Q: The target is a JAB domain-containing protein from Actinomycetota.

Target sequence: MVVIPAEVRAQLVAHSEREAPNEACGLVLFREDRAQRYEPGRNAASSPYRFELEFDDPEIWFAEDDGYELAVFHSHVSAPARPSRTDVENIGLWEGKPYLVYSIHRDDLAAFRIEDGRIEELPVTR

Starting minibinder sequence: DIELIEAALRRLGIDVDRAEIRELGRWTEPDDGGRLADYALYLVKVRSPDGRRREVLIVRVVRARDDRDEYVVTLRRLTPEGSETFVFLLPPPQ

Predicted starting complex, target first:
């Protein structure tokens, strides 16, 4: 279960809409299953089938020292709000962490936990 | 790839025991010469012994699928002032 306050959801939606038709990506900072802040990233990928998350300020990668859990976020224009097979196969450092996907055309924000190639959907509340 | 990244970090004088290495992704694409290559990208977080200085490196490991037996390891060391890039040609770990 994760709690995504309305103001954080609005930031995710706005970023997704600004970047369309490209995928938006960024980090959501959590404490105790509640999203505290969205840090929009830059998608450096030249491929429409993957995202490559970058930030101008590297300090975001140390937010865990302040008690945050880092969750990756990316958007889909029309595809369902769920990780692709590629996302699962290349999960990397996001394994076992909350994973957020927003589908613009479906207006659907979903959260997942991905471990050992398995996807568990996490209920999202406000 | 961990052994390759650690070798590169040692060449930069970074204490590998203080480095946290996390994979960001992998893919296969043609390189600049048009040859198919395998890519891996890593986030490396480094803390000074006193914990007050913190650094991030983005490390890219590339292996062309031709008959060369070398890895190209590129490290981009990020600071608030900018970045420095280092490139090493390393043999496969044995």
């Amino acid at each position: 279960m994760v709690v995504i306050p309305a103001e954080v959801r609005a930031q995710l939606v706005a970023h997704s809409e600004r970047e369309a038709p490209n995928e938006a990506c960024g980090l959501v900072l959590f404490r105790e299953d509640r999203a505290q802040r969205y840090e929009p990233g830059r998608n450096a990928a030249s491929s429409p089938y993957r995202f490559e998350l970058e930030f101008d300020d590297p300090e975001i990668w140390f937010a865990e020292d302040d008690g945050y859990e880092l969750a990756v976020f990316h958007s889909h224009v029309s595809a369902p709000a769920r990780p692709s097979r590629t996302d699962v196969e290349n999960i990397g450092l996001w394994e076992g962490k909350p994973y957020l996907v927003y589908s613009i055309h479906r207006d659907d924000l979903a959260a997942f936990r991905i471990e050992d190639g398995r996807i568990e959907e996490l209920p999202v509340t406000r | 790839d961990i052994e390759l990244i650690e070798a590169a970090l040692r060449r930069l004088g970074i204490d590998v025991d203080r480095a946290e290495i996390r994979e960001l992704g992998r893919w296969t694409e043609p390189d600049d010469g048009g040859r198919l290559a395998d890519y891996a990208l890593y986030l490396v977080k480094v803390r000074s012994p006193d914990g007050r200085r913190r650094e991030v490196l983005i490390v890219r490991v590339v292996r062309a699928r031709d008959d060369r037996d070398e890895y190209v390891v590129t490290l981009r060391r990020l600071t608030p002032e900018g970045s420095e890039t280092f490139v090493f040609l390393l043999p496969p770990p044995q």

A: All structures and outcomes here are predictions, and none has been checked by experiment.

Q: The first trial is R60I. The binder's Arg60, on strand 3, forms a salt bridge with the target's Glu52. What happens?

A: The predicted effect is strongly negative, so the starting design remains the incumbent, the best so far. No reliable binding pose emerges. Losing the charge pair may matter here, or isoleucine may simply suit the site poorly.

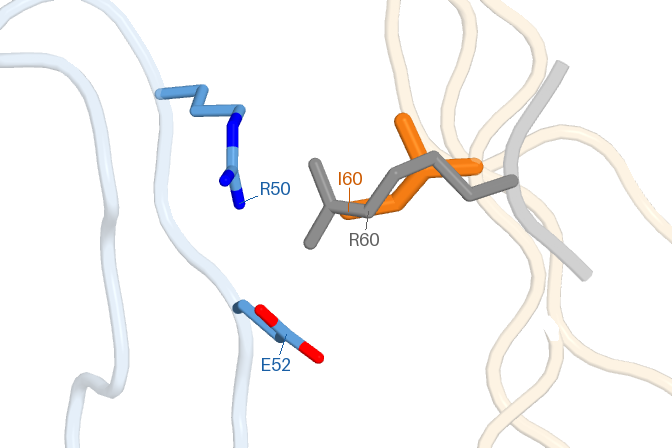
R60I near target Arg50 and Glu52, with the old side chain gray, the new one orange and target residues blue. Dashes in these pictures mark polar contacts in a single prediction; some don't hold up in repeat predictions, and the text doesn't count them.

Q: What about R47T with V56E? Arg47 on strand 2 touches target Phe62 and pairs with Asp65, while Val56 on strand 3 rests against target Pro58, Trp61 and Phe62.

A: The variant is far inferior by the score, and its placement is uncertain. Removing a salt bridge and pushing a carboxylate against a hydrophobic patch could both contribute.

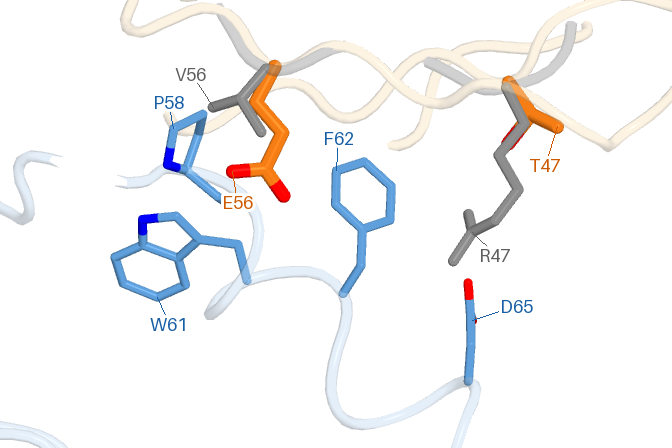
V56E and R47T overlaid on the incumbent's pose, near target Pro58, Trp61, Phe62 and Asp65.

Q: Trp27 on strand 1 lies against target Arg50, and Leu43 on strand 2 against target Trp61. How do W27E and L43I fare together?

A: They are predicted to be harmful. The complex has no dependable arrangement, so there is no sign that Glu27 pairs with the arginine. The lost aromatic surface or isoleucine's different branching may be responsible.

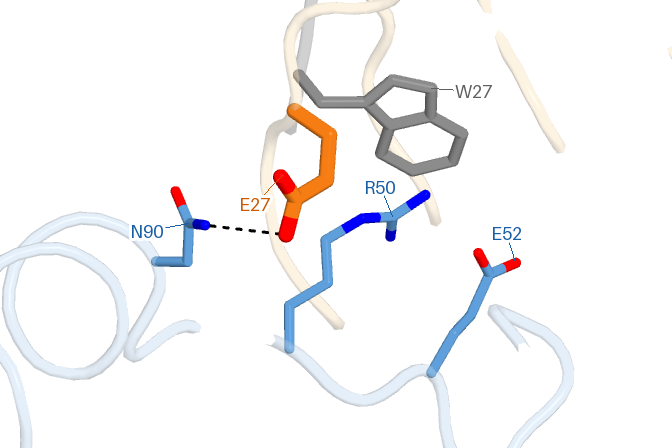
W27E with target Arg50, Glu52 and Asn90.

Q: And R54E? Arg54 on strand 3 forms salt bridges with target Glu59 and Asp65 and touches Phe62.

A: This mutation is predicted to be very harmful, leaving no trustworthy pose. Reversing the charge probably turns attraction to two acidic residues into repulsion.

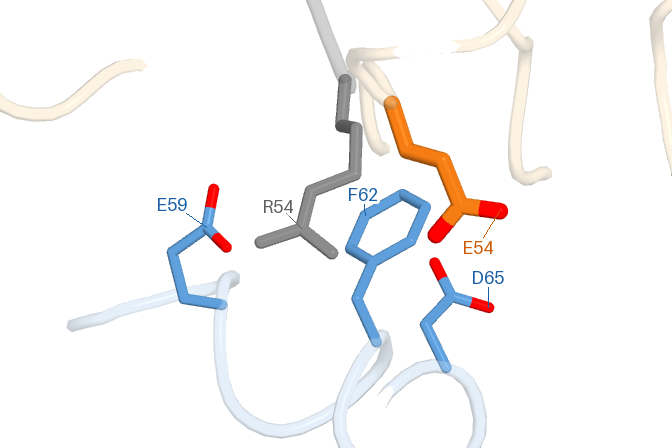
R54E overlaid on the incumbent's pose, beside target Glu59, Phe62 and Asp65.

Q: What if R54L puts leucine in place of that same arginine, beside target Glu59, Phe62 and Asp65?

A: It too is far inferior by the score, with no settled placement. Leucine adds no negative charge but cannot form salt bridges, which suggests that this position needs a positive charge as well as a surface to meet the ring.

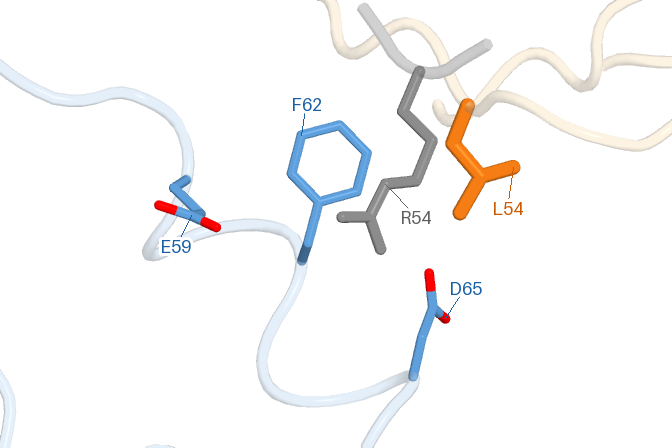
R54L with target Glu59, Phe62 and Asp65.

Q: Next come E23S and K45R. Glu23 on strand 1 shares a backbone hydrogen bond with target Leu93. Lys45 on strand 2 lies against target Trp61 and Phe62, hydrogen-bonds to the Trp61 backbone and pairs with Glu64. What is the result?

A: The predicted effect is strongly negative, and the binder cannot be placed reliably. The old contacts do not explain this, since serine keeps the backbone groups and arginine keeps the charge.

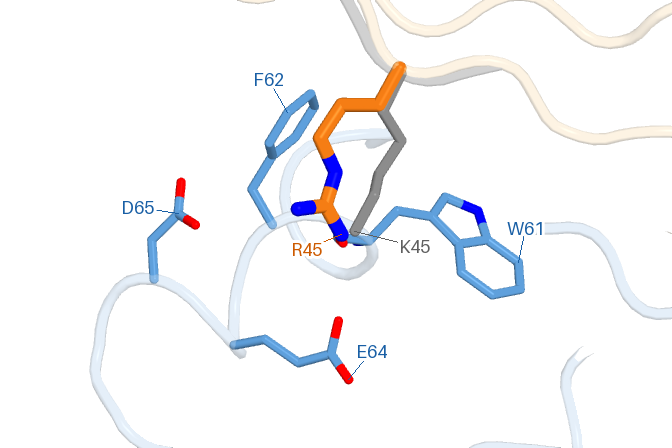
K45R overlaid on the incumbent's pose, near target Trp61, Phe62, Glu64 and Asp65.

Q: How about L41A, R47G and R54P? Leu41 on strand 2 touches target Glu52. Both binder arginines meet target Phe62 and Asp65, and Arg54 also reaches target Glu59.

A: Together they are predicted to be very harmful. No convincing complex forms. Two positive charges disappear, alanine offers less packing, and glycine and proline tend to destabilize strands, so several causes are plausible.

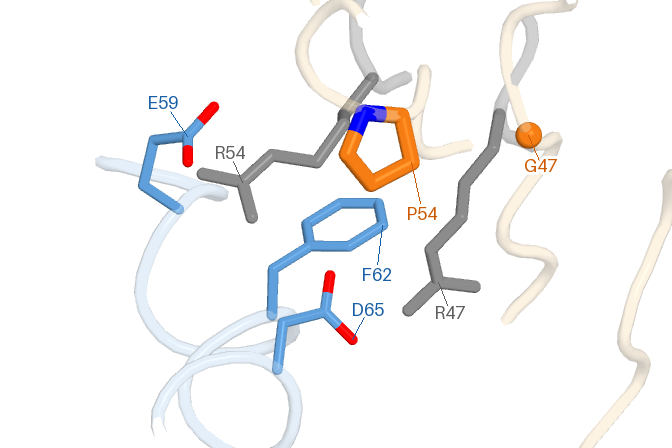
R54P and R47G overlaid on the incumbent's pose, with target Glu59, Phe62 and Asp65.

Q: On strand 1, Leu24 contacts target Leu93 and Glu29 pairs with target Arg50. What do L24I and E29F do?

A: By the score, the variant is inferior to the starting design, still the incumbent. Its pose is uncertain. Altered hydrophobic packing or the missing charge pair could account for the decline.

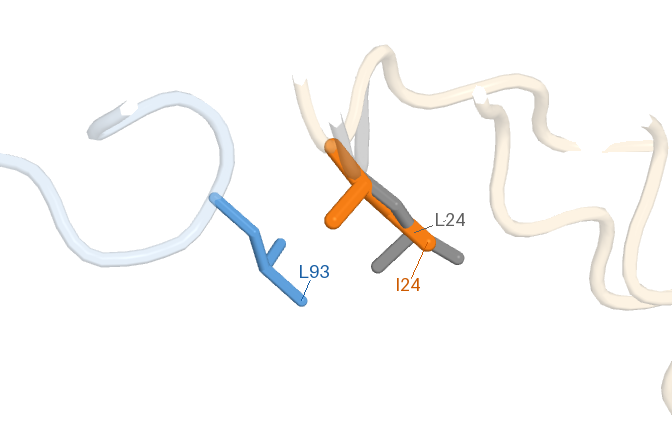
L24I beside target Leu93.

Q: The next trial combines R22D and T79S. Arg22 on strand 1 touches target Leu93 and hydrogen-bonds to its backbone, while Thr79 on strand 4 has no consistent target contact. How does it compare?

A: It is superior by the score and becomes the incumbent. Asp22 still rests against target Leu93, without the hydrogen bond, and Ser79 just grazes target Pro58. These contacts offer no clear reason for the gain, and neither mutation can be credited alone.

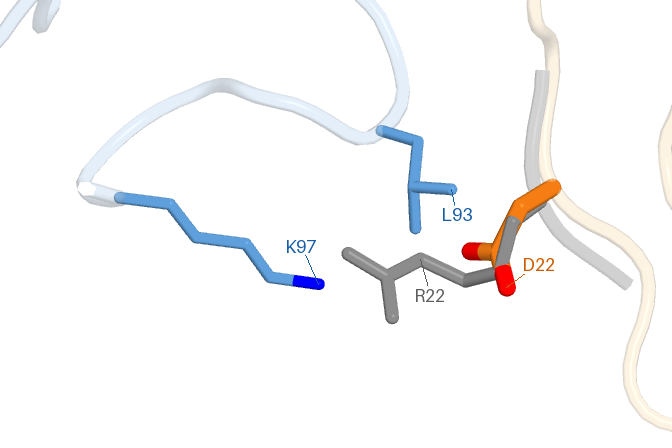
R22D with target Leu93 and Lys97.

Q: Pro80 sits in a binder loop with no lasting target contact. What does P80K bring?

A: It is predicted to be harmless, with about the same score, and is not kept. Lys80 reaches target Asp57, but the binder's Glu29 loses its salt bridge to target Arg50. The two changes may offset each other.

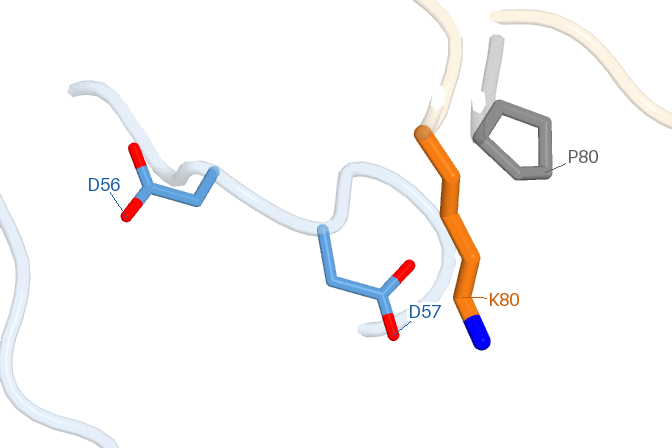
P80K near target Asp56 and Asp57.

Q: And V56T with R76M? Val56 covers target Pro58, Trp61 and Phe62. Arg76 on strand 4 pairs with target Glu54 and sits near the like-charged target Arg42.

A: The predicted effect is strongly negative, with no dependable pose. Any relief from repulsion seems outweighed by the lost salt bridge, by a hydroxyl entering the hydrophobic patch, or by both.

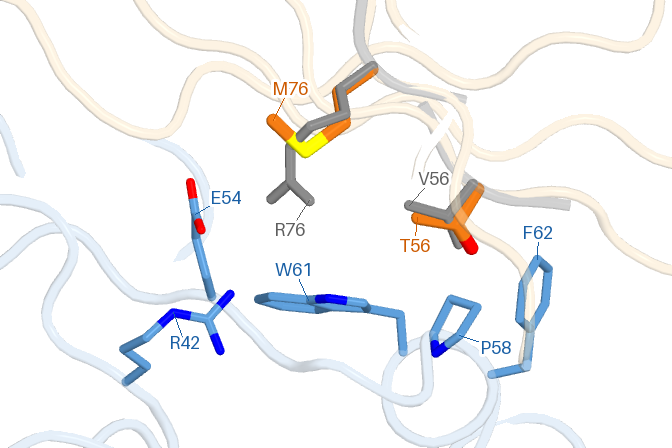
R76M and V56T overlaid on the incumbent's pose, with target Arg42, Glu54, Pro58, Trp61 and Phe62.

Q: What about W27R alone, replacing the tryptophan that lies against target Arg50?

A: The predicted effect is neutral, and the incumbent keeps Trp27. Arg27 hydrogen-bonds to the backbone of target Phe51 but approaches the positive Arg50, and the binder's Arg60 loses its bridge to target Glu52. The new bond may roughly balance those costs.

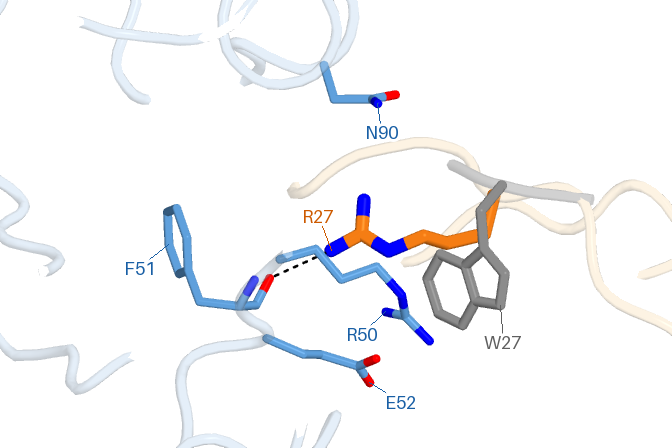
W27R among target Arg50, Phe51, Glu52 and Asn90.

Q: E23N changes the binder residue whose backbone bonds to that of target Leu93. How does it fare?

A: It is predicted to be helpful and joins the incumbent. Asn23 keeps the backbone bond. Elsewhere, the binder's Tyr39 gains hydrogen bonds to target Arg50 and Glu52, while the binder's Arg60 loses its salt bridge. The benefit may therefore be indirect, through a shift in how the binder sits, and that bridge appears dispensable here.

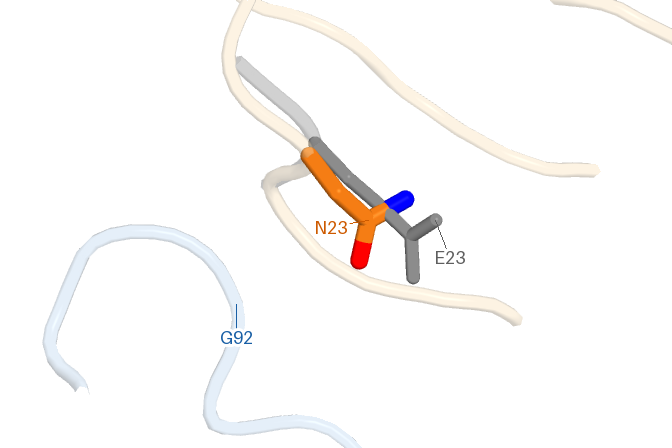
E23N near target Gly92.

Q: What happens with K45W, where the binder's lysine meets target Trp61 and Phe62 and pairs with Glu64?

A: The variant is far inferior by the score and has no well-defined pose. Tryptophan lacks the charge, and its bulky ring probably cannot copy a slender chain that runs along aromatic surfaces to reach polar partners.

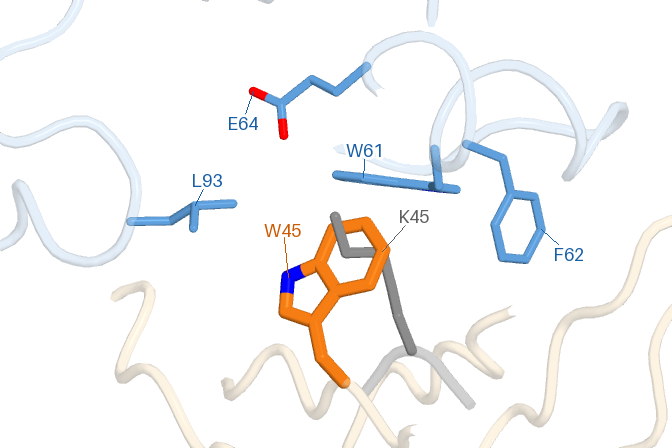
K45W with target Trp61, Phe62, Glu64 and Leu93.

Q: Consider R26K, Y39W and S79I. Arg26 on strand 1 bonds through its backbone to target Asn90, Tyr39 on strand 2 hydrogen-bonds to target Arg50 and Glu52, and Ser79 brushes target Pro58. What follows?

A: The combination is predicted to be harmful and is dropped. Lys26 preserves the backbone bond, Trp39 only skims the tyrosine's two partners, and Ile79 makes no regular contact. Losing the tyrosine's hydrogen bonds is a plausible cause, though this trial does not isolate it.

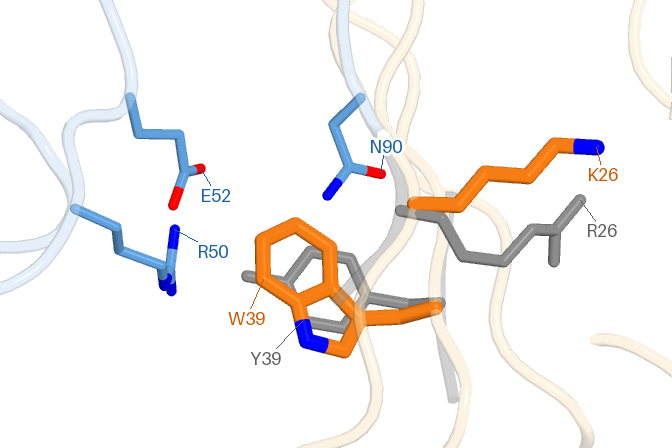
Y39W and R26K with target Arg50, Glu52 and Asn90.

Q: Now K45R comes with P80K. Lys45 engages target Trp61, Phe62 and Glu64, while Pro80 has no stable partner on the target. What is the outcome?

A: The predicted effect is positive, and both mutations enter the incumbent. Arg45 retains all the lysine's contacts, and Lys80 touches target Asp57 and forms a salt bridge with it. P80K alone is neutral in an earlier design, so its extra charge may pay off only alongside Arg45 or Asn23, or the arginine may itself help.

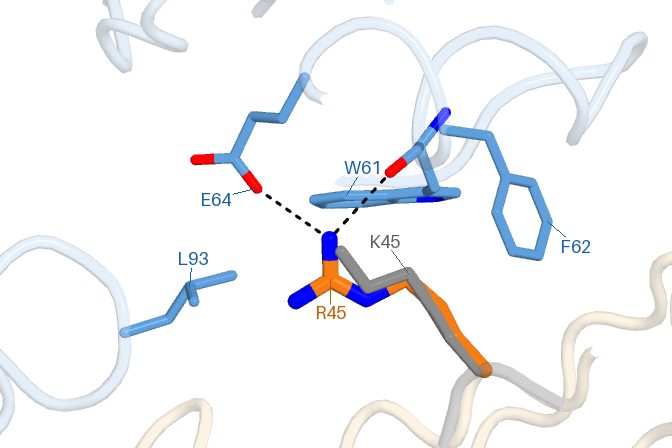
K45R beside target Trp61, Phe62, Glu64 and Leu93.

Q: What of I5V, N23S and E55Q? Ile5 on helix 1 has no persistent target contact, Asn23 makes the backbone bond to target Leu93, and Glu55 on strand 3 grazes target Phe62.

A: This variant is superior by the score and takes over as incumbent. Contacts at the three positions are unchanged, but the binder's Trp27 now touches target Thr86, and its Arg76 no longer sits close to target Arg42. A subtle repositioning may explain the gain. Ser23 and Arg45, very harmful together in the starting design, now coexist, so their predicted effect depends on the surrounding sequence.

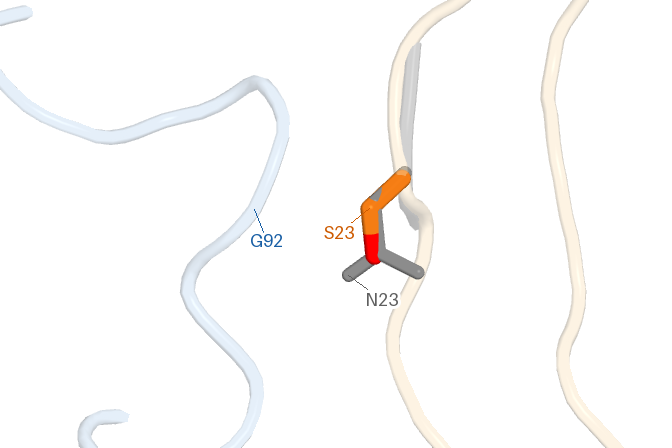
N23S near target Gly92.

Q: How do R60E and R76K compare? Arg60 now has no regular target contact, and Arg76 pairs with target Glu54.

A: Their predicted effect is negative, so both arginines stay. Lys76 keeps the salt bridge and Glu60 finds no steady partner, while the binder's Trp27 loses contact with target Thr86 and Asn90. That lost packing may be the cost, though either mutation could cause it.

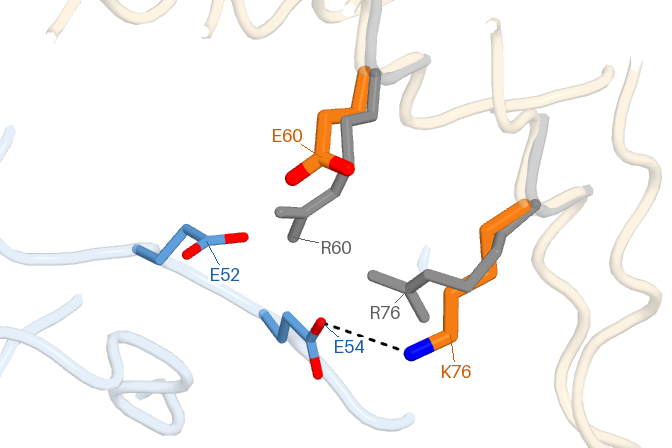
R76K and R60E with target Glu52 and Glu54.

Q: And L41F with R47I? Leu41 touches target Glu52, while Arg47 lies against target Phe62 and pairs with Asp65.

A: The pair is predicted to be very harmful and is not kept. Both new side chains maintain the packing, but Ile47 cannot form the salt bridge. That loss is the likeliest reason, although the bulkier Phe41 may contribute.

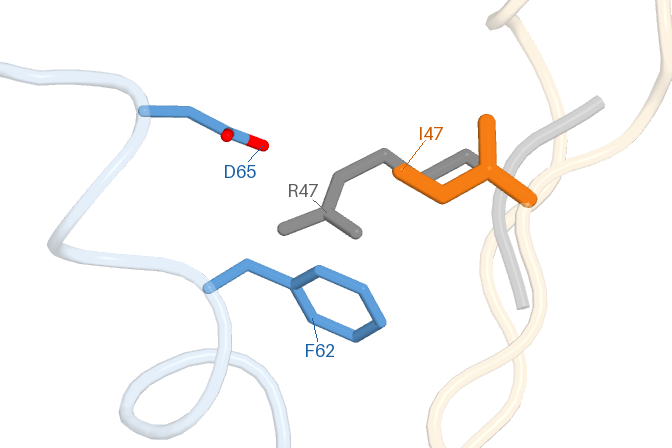
R47I beside target Phe62 and Asp65.

Q: Which design is best overall?

A: The incumbent carrying I5V, R22D, E23S, K45R, E55Q, T79S and P80K. It is far superior to the start by the score, and its interface is predicted with confidence.

Final sequence: DIELVEAALRRLGIDVDRAEIDSLGRWTEPDDGGRLADYALYLVRVRSPDGRRRQVLIVRVVRARDDRDEYVVTLRRLSKEGSETFVFLLPPPQ

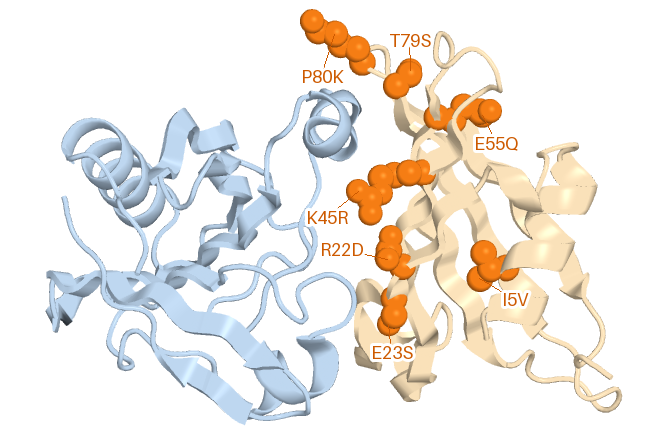
The final complex, with the target pale blue, the binder pale orange and side chains that differ from the start as orange spheres.

Q: What does this target want from a binder?

A: The predictions favor a sheet with a hydrophobic center and positive charges around it. The binder's Leu43, Val56 and Leu78 cover the patch formed by target Pro58, Trp61 and Phe62. Long basic side chains meet the nearby acids: Arg45 with target Glu64, Arg47 with target Asp65, Arg54 with target Glu59 and Asp65, and Arg76 with target Glu54. Lys80 rests against target Asp57.

Along strand 1, binder positions 23 and 26 bond through their backbones to target Leu93 and Asn90, and more than one side chain preserves each bond. Leu24 and Trp27 add packing, although arginine is tolerated at 27. On strand 2, Tyr39 offers a hydrogen bond to target Arg50.

The predictions disfavor removing the positive charge at binder positions 45 and 54. Combined mutations also argue, less directly, against losing it at 47 or 76, putting polar residues at 56, or placing glycine and proline in the strands. Both variants that replace the binder's Arg60 are inferior by the score, so it seems best retained even without a lasting target contact.